# Side-chain replacements in a minibinder against a NUDIX domain-containing protein

The target is a NUDIX domain-containing protein from uncultured Clostridium sp.

Target sequence: MKLIKEIFNKDLGFVSNKKDRVYNLRRTARVVLVNEQNEIALLNVSNEGYHKLPGGAIEKGESKEEAAKREVEEETGYKIELKEDIGLIIEYSDDTNLMQLSFAYKGKIIEKTQISLSENEINQGIKLEWFTYEEAIRTMKNESPSSYHGKFIVNRDLSFIEESLI

Starting binder: MKLSELGLDPDEQDELVDEDLSIEFNYEEDDGSTVYVAIAIADGEVEMAIGPRAYRGSRDELSPEEAEIADEVVLILLARLRRRRAAQ

The two are predicted to dock like this:
């Protein structure tokens, strides 16, 4: 899997903290999920005013691929087949002391099941929306999340979408 | 362990074999505790320290999750090496 980019506080206009830190590792999987209309799935984080790819943390005893499939089913209500690897993005969030690895895949729908959002996702007002690639890129380029983590997410996930273009 | 035990292709192994590289991070164990982890490449070998343990044996002595993390972190080291070379 190819490293696409590393994202630091300074890349998003935040102050970089001093270098004596040892980051906490977090591993996540993300999916550019494509439907039969060649649209991609985005999660509208409606209470925070931005969009993100479906995905989340890789759980104990779970592979990256298993995490990707599980998170997409929970957040979108679709079982999926993973296609090609998109790549890896690493975030270094100084304010939360996090080194986050995001492994991204392209995926396609196999079967509709049922959405099962976590408490945090419900509280964020998560809603599944479908965009053409052009609409997704335009939307995410024009978003300006005020939150620290929202700025990382939008930068990261826009990069994954752009990298996934055929 | 040897670079050949990680999920690297031969060209990737050749890029790393003569390099001295390391990375450190905190990792959450099964019991919810946090441990310090360091991974180093030197002389074509990979050494991993997990809390008080220093580990130099075969990949099979790592847990499946530790082995997967070792594979992933070596890719980070490779990517950092390539970026450093491109900036010269």
């Amino acid at each position: 899997m190819k490293l696409i980019k590393e994202i630091f506080n300074k890349d998003l206009g935040f102050v970089s903290n001093k270098k004596d830190r040892v980051y906490n590792l977090r591993r996540t999987a993300r999916v550019v999920l494509v439907n039969e209309q060649n649209e991609i799935a985005l999660l509208n984080v409606s209470n925070e005013g931005y969009h993100k790819l479906p995905g989340g943390a890789i759980e104990k005893g779970e592979s990256k691929e298993e995490a990707a499939k599980r998170e997409v089913e929970e957040e979108t209500g679709y079982k999926i087949e993973l296609k090609e690897d998109i790549g890896l993005i690493i975030e270094y969030s100084d304010d939360t002391n996090l080194m986050q690895l995001s492994f991204a895949y392209k995926g396609k729908i196999i079967e509709k099941t049922q959405i099962s959002l976590s408490e945090n996702e419900i509280n964020q007002g998560i809603k599944l929306e479908w965009f053409t690639y052009e609409e997704a890129i335009r939307t995410m380029k024009n978003e300006s999340p005020s939150s620290y983590h929202g700025k990382f997410i939008v930068n990261r996930d826009l990069s994954f979408i752009e990298e996934s273009l055929i | 362990m040897k670079l050949s035990e990680l999920g690297l292709d031969p060209d990737e192994q050749d890029e790393l074999v003569d390099e001295d590289l390391s990375i450190e991070f905190n990792y959450e164990e099964d019991d919810g505790s946090t441990v310090y982890v360091a991974i180093a490449i030197a002389d074509g070998e990979v050494e991993m320290a997990i809390g008080p343990r220093a580990y130099r044996g075969s990949r099979d002595e790592l847990s499946p999750e530790e082995a997967e993390i070792a594979d992933e972190v070596v890719l980070i080291l490779l990517a950092r090496l390539r970026r450093r070379r491109a900036a010269q």

Every structure and binding outcome here comes from computed models of the complex, not from measurement.

## Design 1: F25V

F25V: a worse binder, by prediction. On the binder's first strand, valine still rests against target Leu25 and Met99, as phenylalanine does. Its neighbours change, though: binder Ile23 leaves target Met99, and binder Asn26 loses hydrogen bonds to target Val22 and Asn24. New bonds from binder Tyr27 and Glu28 apparently don't compensate. The starting binder remains the reference.

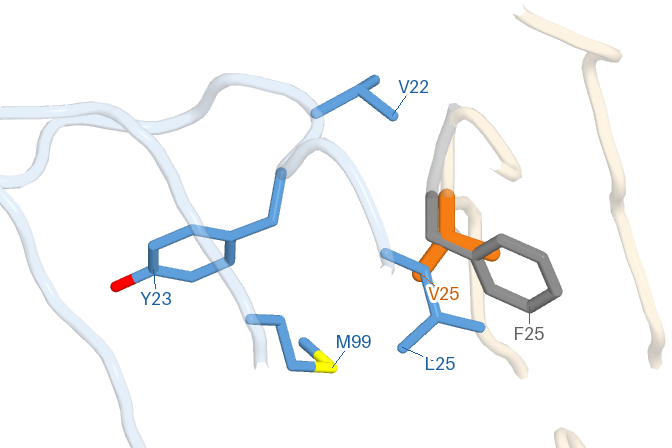
F25V with target Val22, Tyr23, Leu25 and Met99, showing the old side chain in gray, the new one in orange and target residues in blue. Dashes in these pictures mark polar contacts in a single prediction; some don't hold up in repeat predictions, and the text doesn't count them.

## Design 2: E24S, E72D, R80Y

My guess from the models is that E24S, E72D and R80Y together weaken binding greatly. Binder Ser24 only grazes target Val22. On the binder's second helix, Asp72 keeps the salt bridges to target Arg27 and Lys64, but Tyr80 loses arginine's bonds to target Glu6 and Tyr92. The pose also shifts, and I can't single out one cause. None is kept.

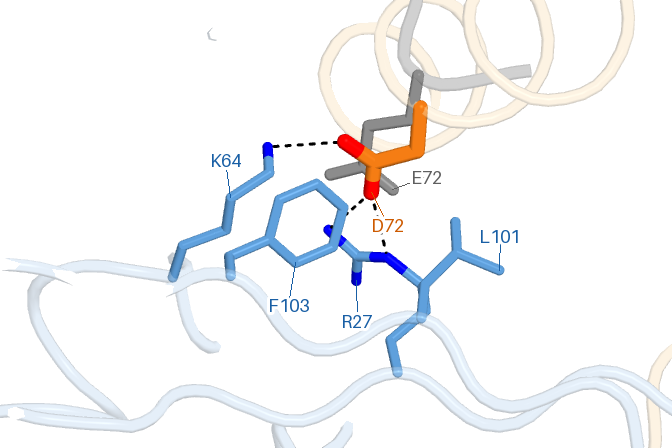
E72D with target Arg27, Lys64, Leu101 and Phe103.

## Design 3: E24D

Predicted binding after E24D is about the same. The shorter acid lies against target Val22 just as glutamate does, and neither offers much to a nonpolar side chain. The reference keeps Glu24.

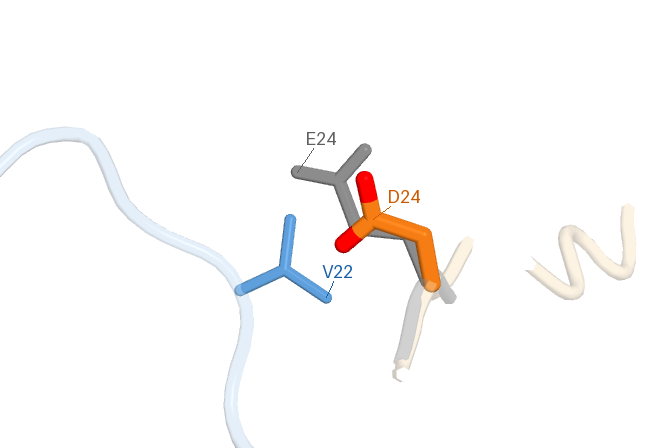
E24D beside target Val22.

## Design 4: D30S, I69L

D30S with I69L: a better predicted binder, and the new reference. In a binder loop, Ser30 makes lighter contact with target Lys60 than aspartate does. On the helix, binder Ile69 sits against target Leu25 and Arg27, whereas leucine only brushes Leu25. Binder Glu68 also loses its salt bridges, so the contacts don't explain the gain.

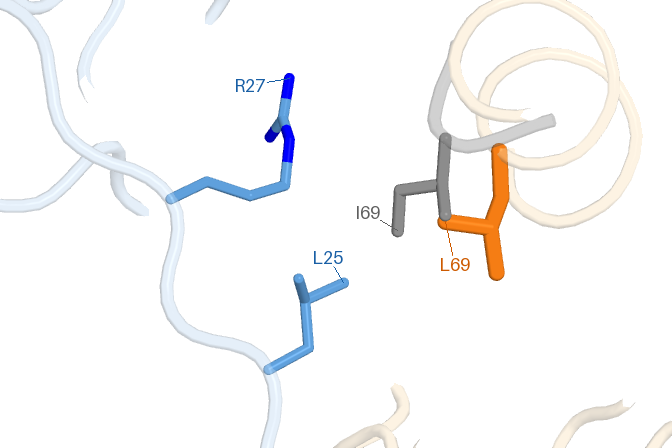
I69L with target Leu25 and Arg27.

## Design 5: F25W, R80Y

I expect F25W with R80Y to weaken binding. The binder moves, and neither new ring finds a steady partner. Its position 25 gives up target Leu25 and Met99, while its position 80 gives up target Leu3, Glu6 and Tyr92. Tryptophan may be too bulky here, though the pair doesn't isolate that. Both are dropped.

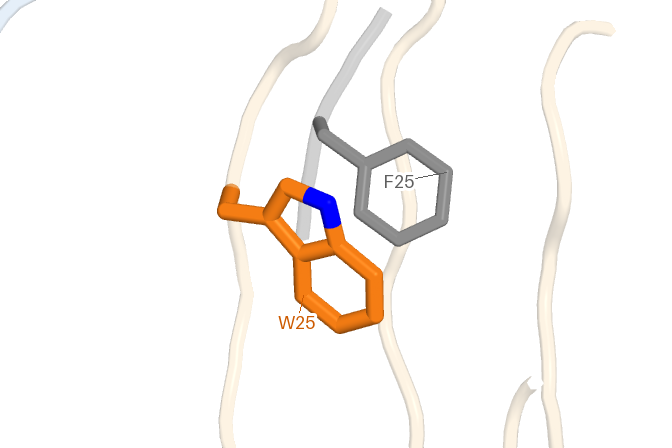
F25W, with the old binder laid onto the new pose and no target residue near enough to draw.

## Design 6: E24L

Modelled binding after E24L is stronger. Glu24 of the current reference hardly reaches target Val22, while leucine settles against it. Since swapping one acid for another changes little, the likely benefit is a nonpolar partner for that valine. Elsewhere, binder Glu68 regains its salt bridges to target Arg27 and Lys64, and binder Arg80 loses its bonds to target Glu6 and Tyr92. This becomes the reference.

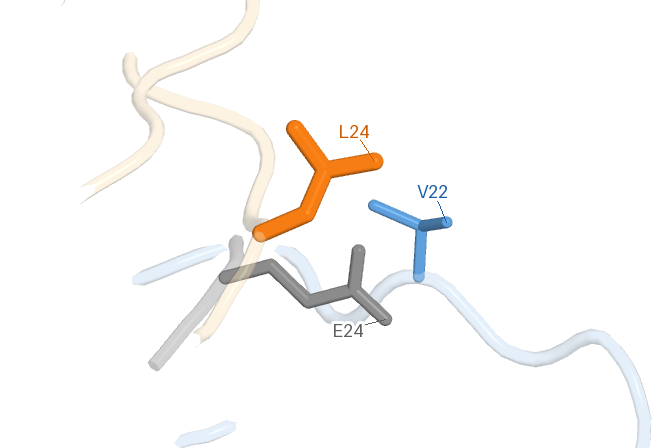
E24L beside target Val22.

## Design 7: N26W, E68N

N26W with E68N: a worse binder in the models. Binder Trp26 preserves the backbone pairing with target Tyr23 and Leu25 and adds packing, but lacks asparagine's hydrogen bond to target Asn24. Neutral binder Asn68 trades salt bridges with target Arg27 and Lys64 for a hydrogen bond to that lysine. Either polar loss could matter, and the reference stands.

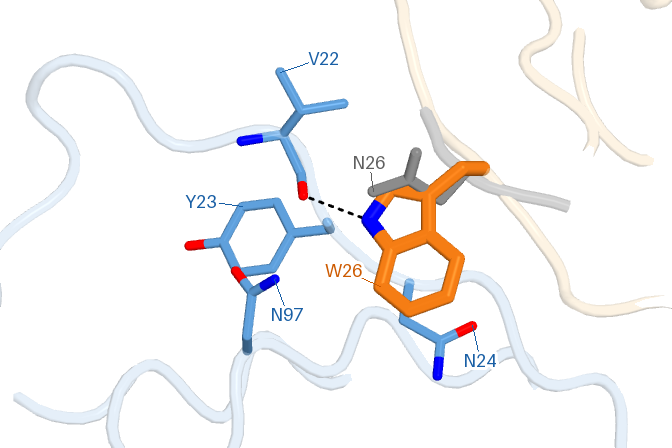
N26W with target Val22, Tyr23, Asn24 and Asn97.

## Design 8: F25V, V73L, I76V

My guess from the predictions is that F25V, V73L and I76V strengthen binding. Binder Val25 holds on to target Leu25 and Met99, and binder Leu73 just reaches that leucine, where Val73 has no steady contact. Binder Val76 keeps target Met99 and Leu101 and adds Ile90.

F25V alone fares worse in the starting binder, so its effect may depend on its surroundings. Perhaps redistributing bulk between strand and helix fits this hydrophobic patch better. All three enter the reference.

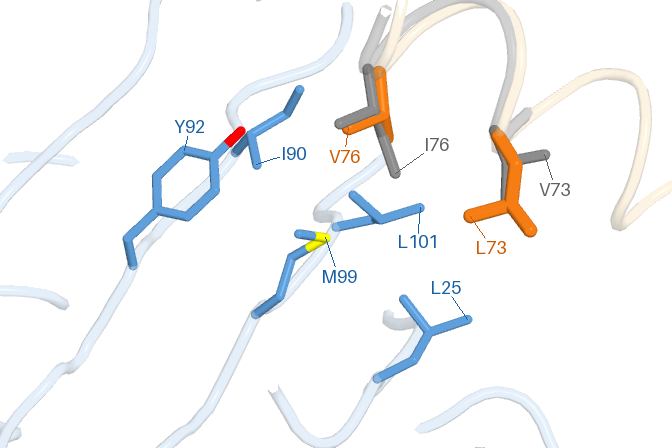
I76V and V73L with target Leu25, Ile90, Tyr92, Met99 and Leu101.

## Design 9: E29D, E72D, R83Y

Computed binding after E29D, E72D and R83Y is weaker. Binder Asp29 loses a faint contact with target Lys60, while binder Asp72 retains its salt bridges. Binder Arg83 pairs with target Glu6 and lies against Phe8, but tyrosine meets target Leu3 instead. That loss is my main suspect, though it isn't isolated. None carries forward.

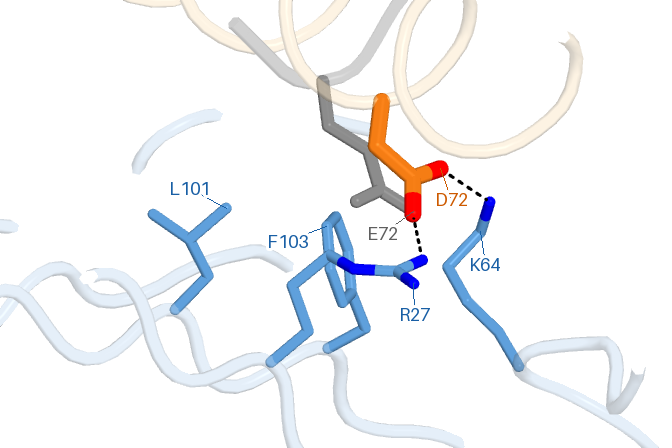
E72D among target Arg27, Lys64, Leu101 and Phe103.

## Design 10: I23V, E72F, A79V

I23V, E72F and A79V: a far worse predicted binder, with no reliable placement on the target. In the reference, binder Ile23 touches target Met99, binder Ala79 sits against target Leu3 and Glu6, and binder Glu72 pairs with target Arg27 and Lys64. Phenylalanine cannot make those salt bridges, a plausible cost that I can't check without a dependable pose. The reference stays.

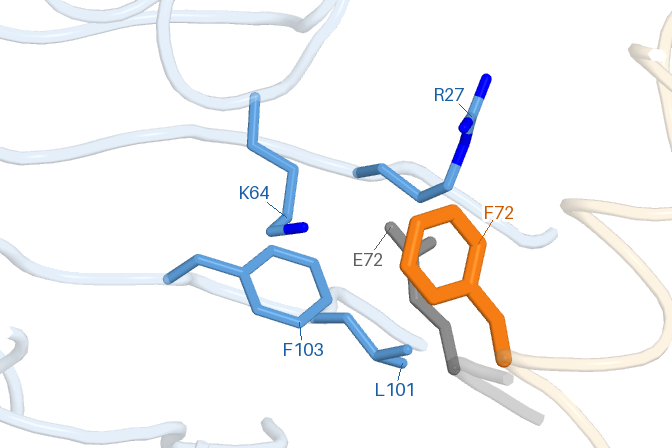
E72F with target Arg27, Lys64, Leu101 and Phe103.

## Design 11: Y27E, E68L, R83Y

I expect Y27E, E68L and R83Y to weaken binding sharply. Binder Glu27 forms a salt bridge with target Lys60 but gives up tyrosine's contact with target Leu25. Binder Leu68 touches target Gly61 in place of pairing with Arg27 and Lys64. Binder Tyr83 spreads along target Leu3 through Glu6, without arginine's salt bridge. The new contacts seem a poor trade, and none is adopted.

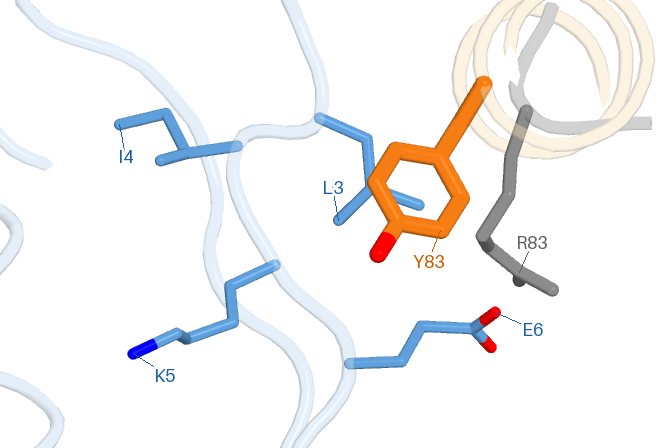
R83Y with target Leu3, Ile4, Lys5 and Glu6, the old binder laid onto the new pose.

## Design 12: E68K, L75F

Predicted binding after E68K and L75F is much weaker. Binder Lys68 has no stable contact, plausibly because target Arg27 and Lys64, glutamate's partners, repel it. Binder Phe75 meets target Met1, whereas leucine rests on target Leu88. Either change could contribute, and both are discarded.

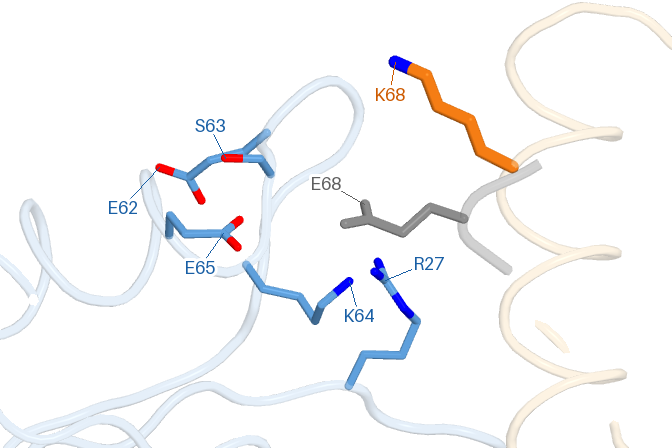
E68K with target Arg27, Glu62, Ser63, Lys64 and Glu65.

## Design 13: E65D

E65D: essentially no change in predicted binding. Binder Glu65 only skims target Lys60 and Gly61. Aspartate gains a hydrogen bond to that glycine's backbone, which apparently adds little. The reference is unchanged.

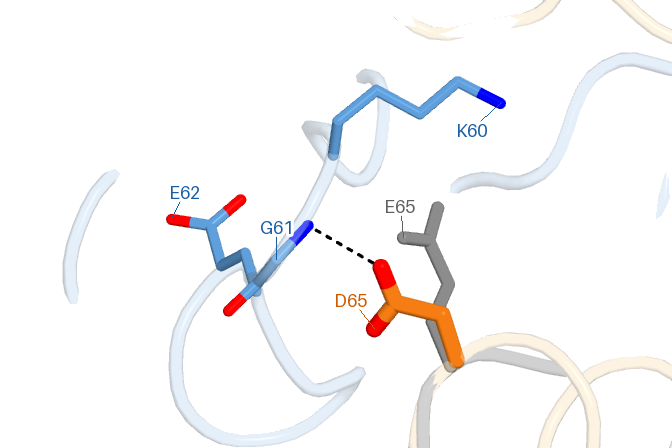
E65D with target Lys60, Gly61 and Glu62.

## Design 14: R83K

My guess from the models is that R83K weakens binding greatly. Lysine keeps the positive charge, yet lies against target Leu3, losing the salt bridge to target Glu6 and the contact with Phe8. Both designs with tyrosine here lose those too. This suggests that arginine's reach and flat guanidinium group matter beyond charge alone. Arg83 stays in the reference.

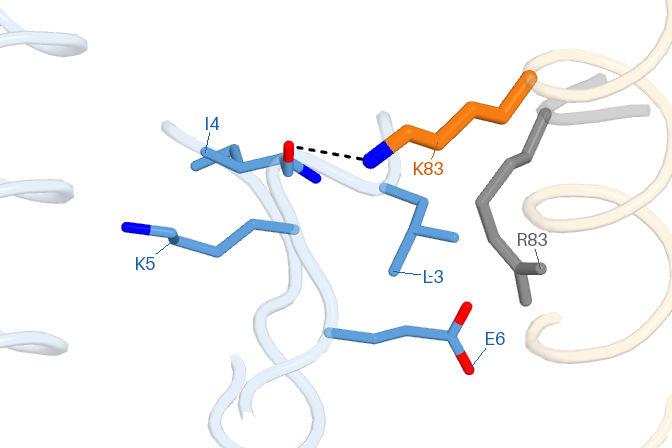
R83K with target Leu3, Ile4, Lys5 and Glu6, the old binder overlaid on the new pose.

## Design 15: E28Q, L69F, V76Y

Modelled binding after E28Q, L69F and V76Y is far weaker, and no trustworthy pose emerges. In the reference, binder Glu28 bonds through its backbone to target Lys60, binder Leu69 grazes target Leu25 and Arg27, and binder Val76 nestles among target Ile90, Met99 and Leu101. The two new rings may crowd the helix against the target's strands. None is retained.

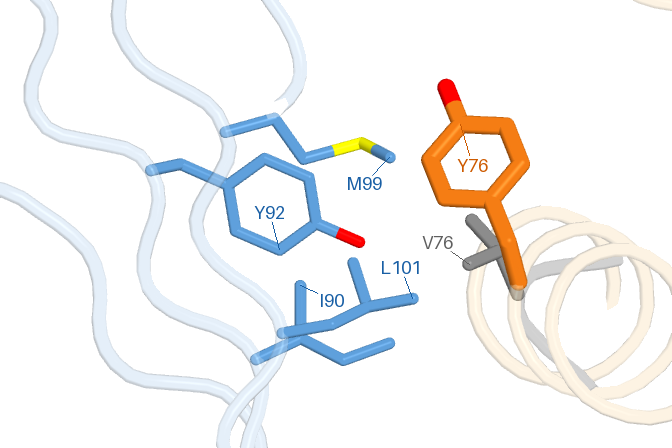
V76Y with target Ile90, Tyr92, Met99 and Leu101.

## Design 16: E28Q

E28Q alone: about the same predicted binding, so the reference stands. The backbone hydrogen bond to target Lys60 fades to a light touch at little apparent cost. That points to L69F, V76Y or both as the trouble in the previous design.

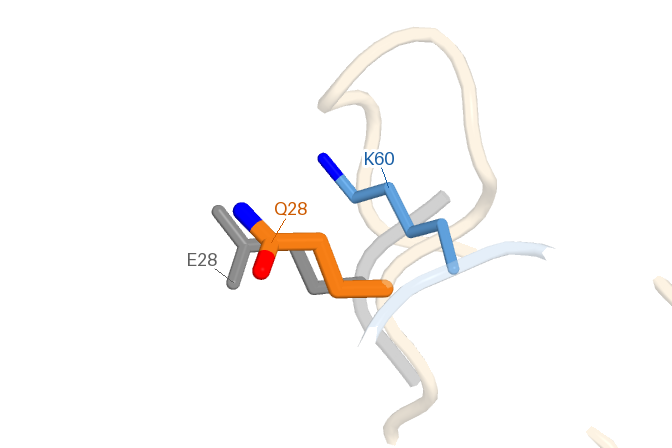
E28Q beside target Lys60.

## Design 17: E65N

I expect E65N to leave binding about unchanged. Asparagine rests against target Gly61, which glutamate only brushes. With aspartate also tolerated, binder position 65 seems not to depend on charge or exact length. The reference keeps Glu65.

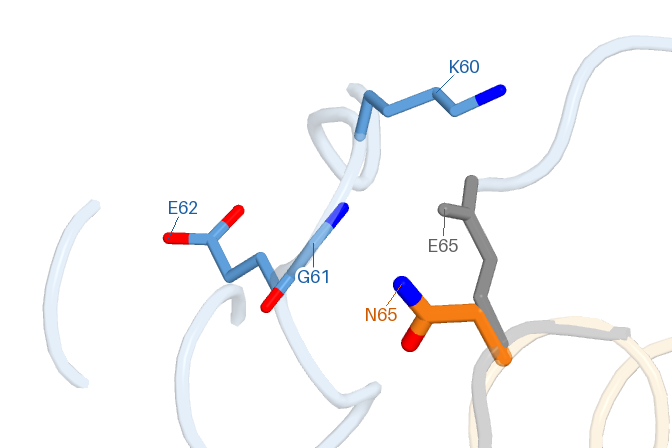
E65N with target Lys60, Gly61 and Glu62.

## What this target wants from a binder

The best overall is design 8, carrying E24L, F25V, D30S, I69L, V73L and I76V. It is predicted to bind far better than the start, with a confidently modelled interface.

Final binder: MKLSELGLDPDEQDELVDEDLSILVNYEESDGSTVYVAIAIADGEVEMAIGPRAYRGSRDELSPEEAELADELVLVLLARLRRRRAAQ

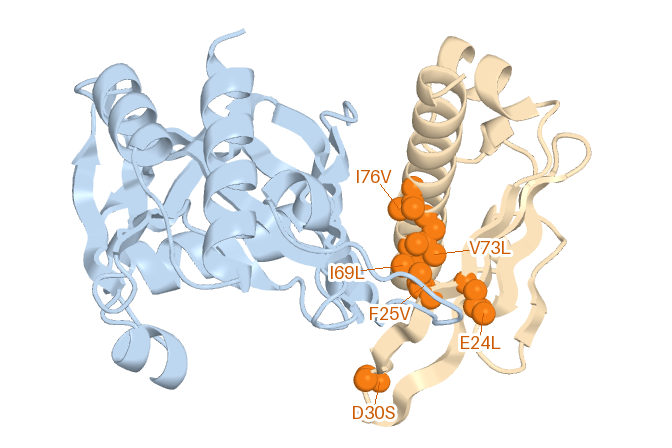
The whole final complex, with the target pale blue, the binder pale orange and side chains that differ from the start as orange spheres.

Along the binder's first strand, the predictions favor nonpolar side chains around Asn26, whose backbone pairs with target Tyr23 and Leu25. Binder Leu24 against target Val22 is the one gain traced to a single replacement. Binder Ile23, Val25 and Tyr27 cover target Met99 and Leu25.

On the binder's second helix, they favor aliphatic residues, with Val76 on target Ile90, Met99 and Leu101, and Leu75 on target Leu88. They also favor glutamates at binder positions 68 and 72, facing target Arg27 and Lys64, although all these preferences rest on combined replacements. The case for binder Arg83, against target Glu6 and Phe8, is more direct, since even lysine fares far worse.

Binder positions 28 and 65 tolerate the conservative replacements tried. The predictions argue against replacing Arg83 and, less certainly, against removing the negative charge at binder positions 68 or 72, placing tryptophan at 25 or 26, or adding aromatic rings to the helix's contact face.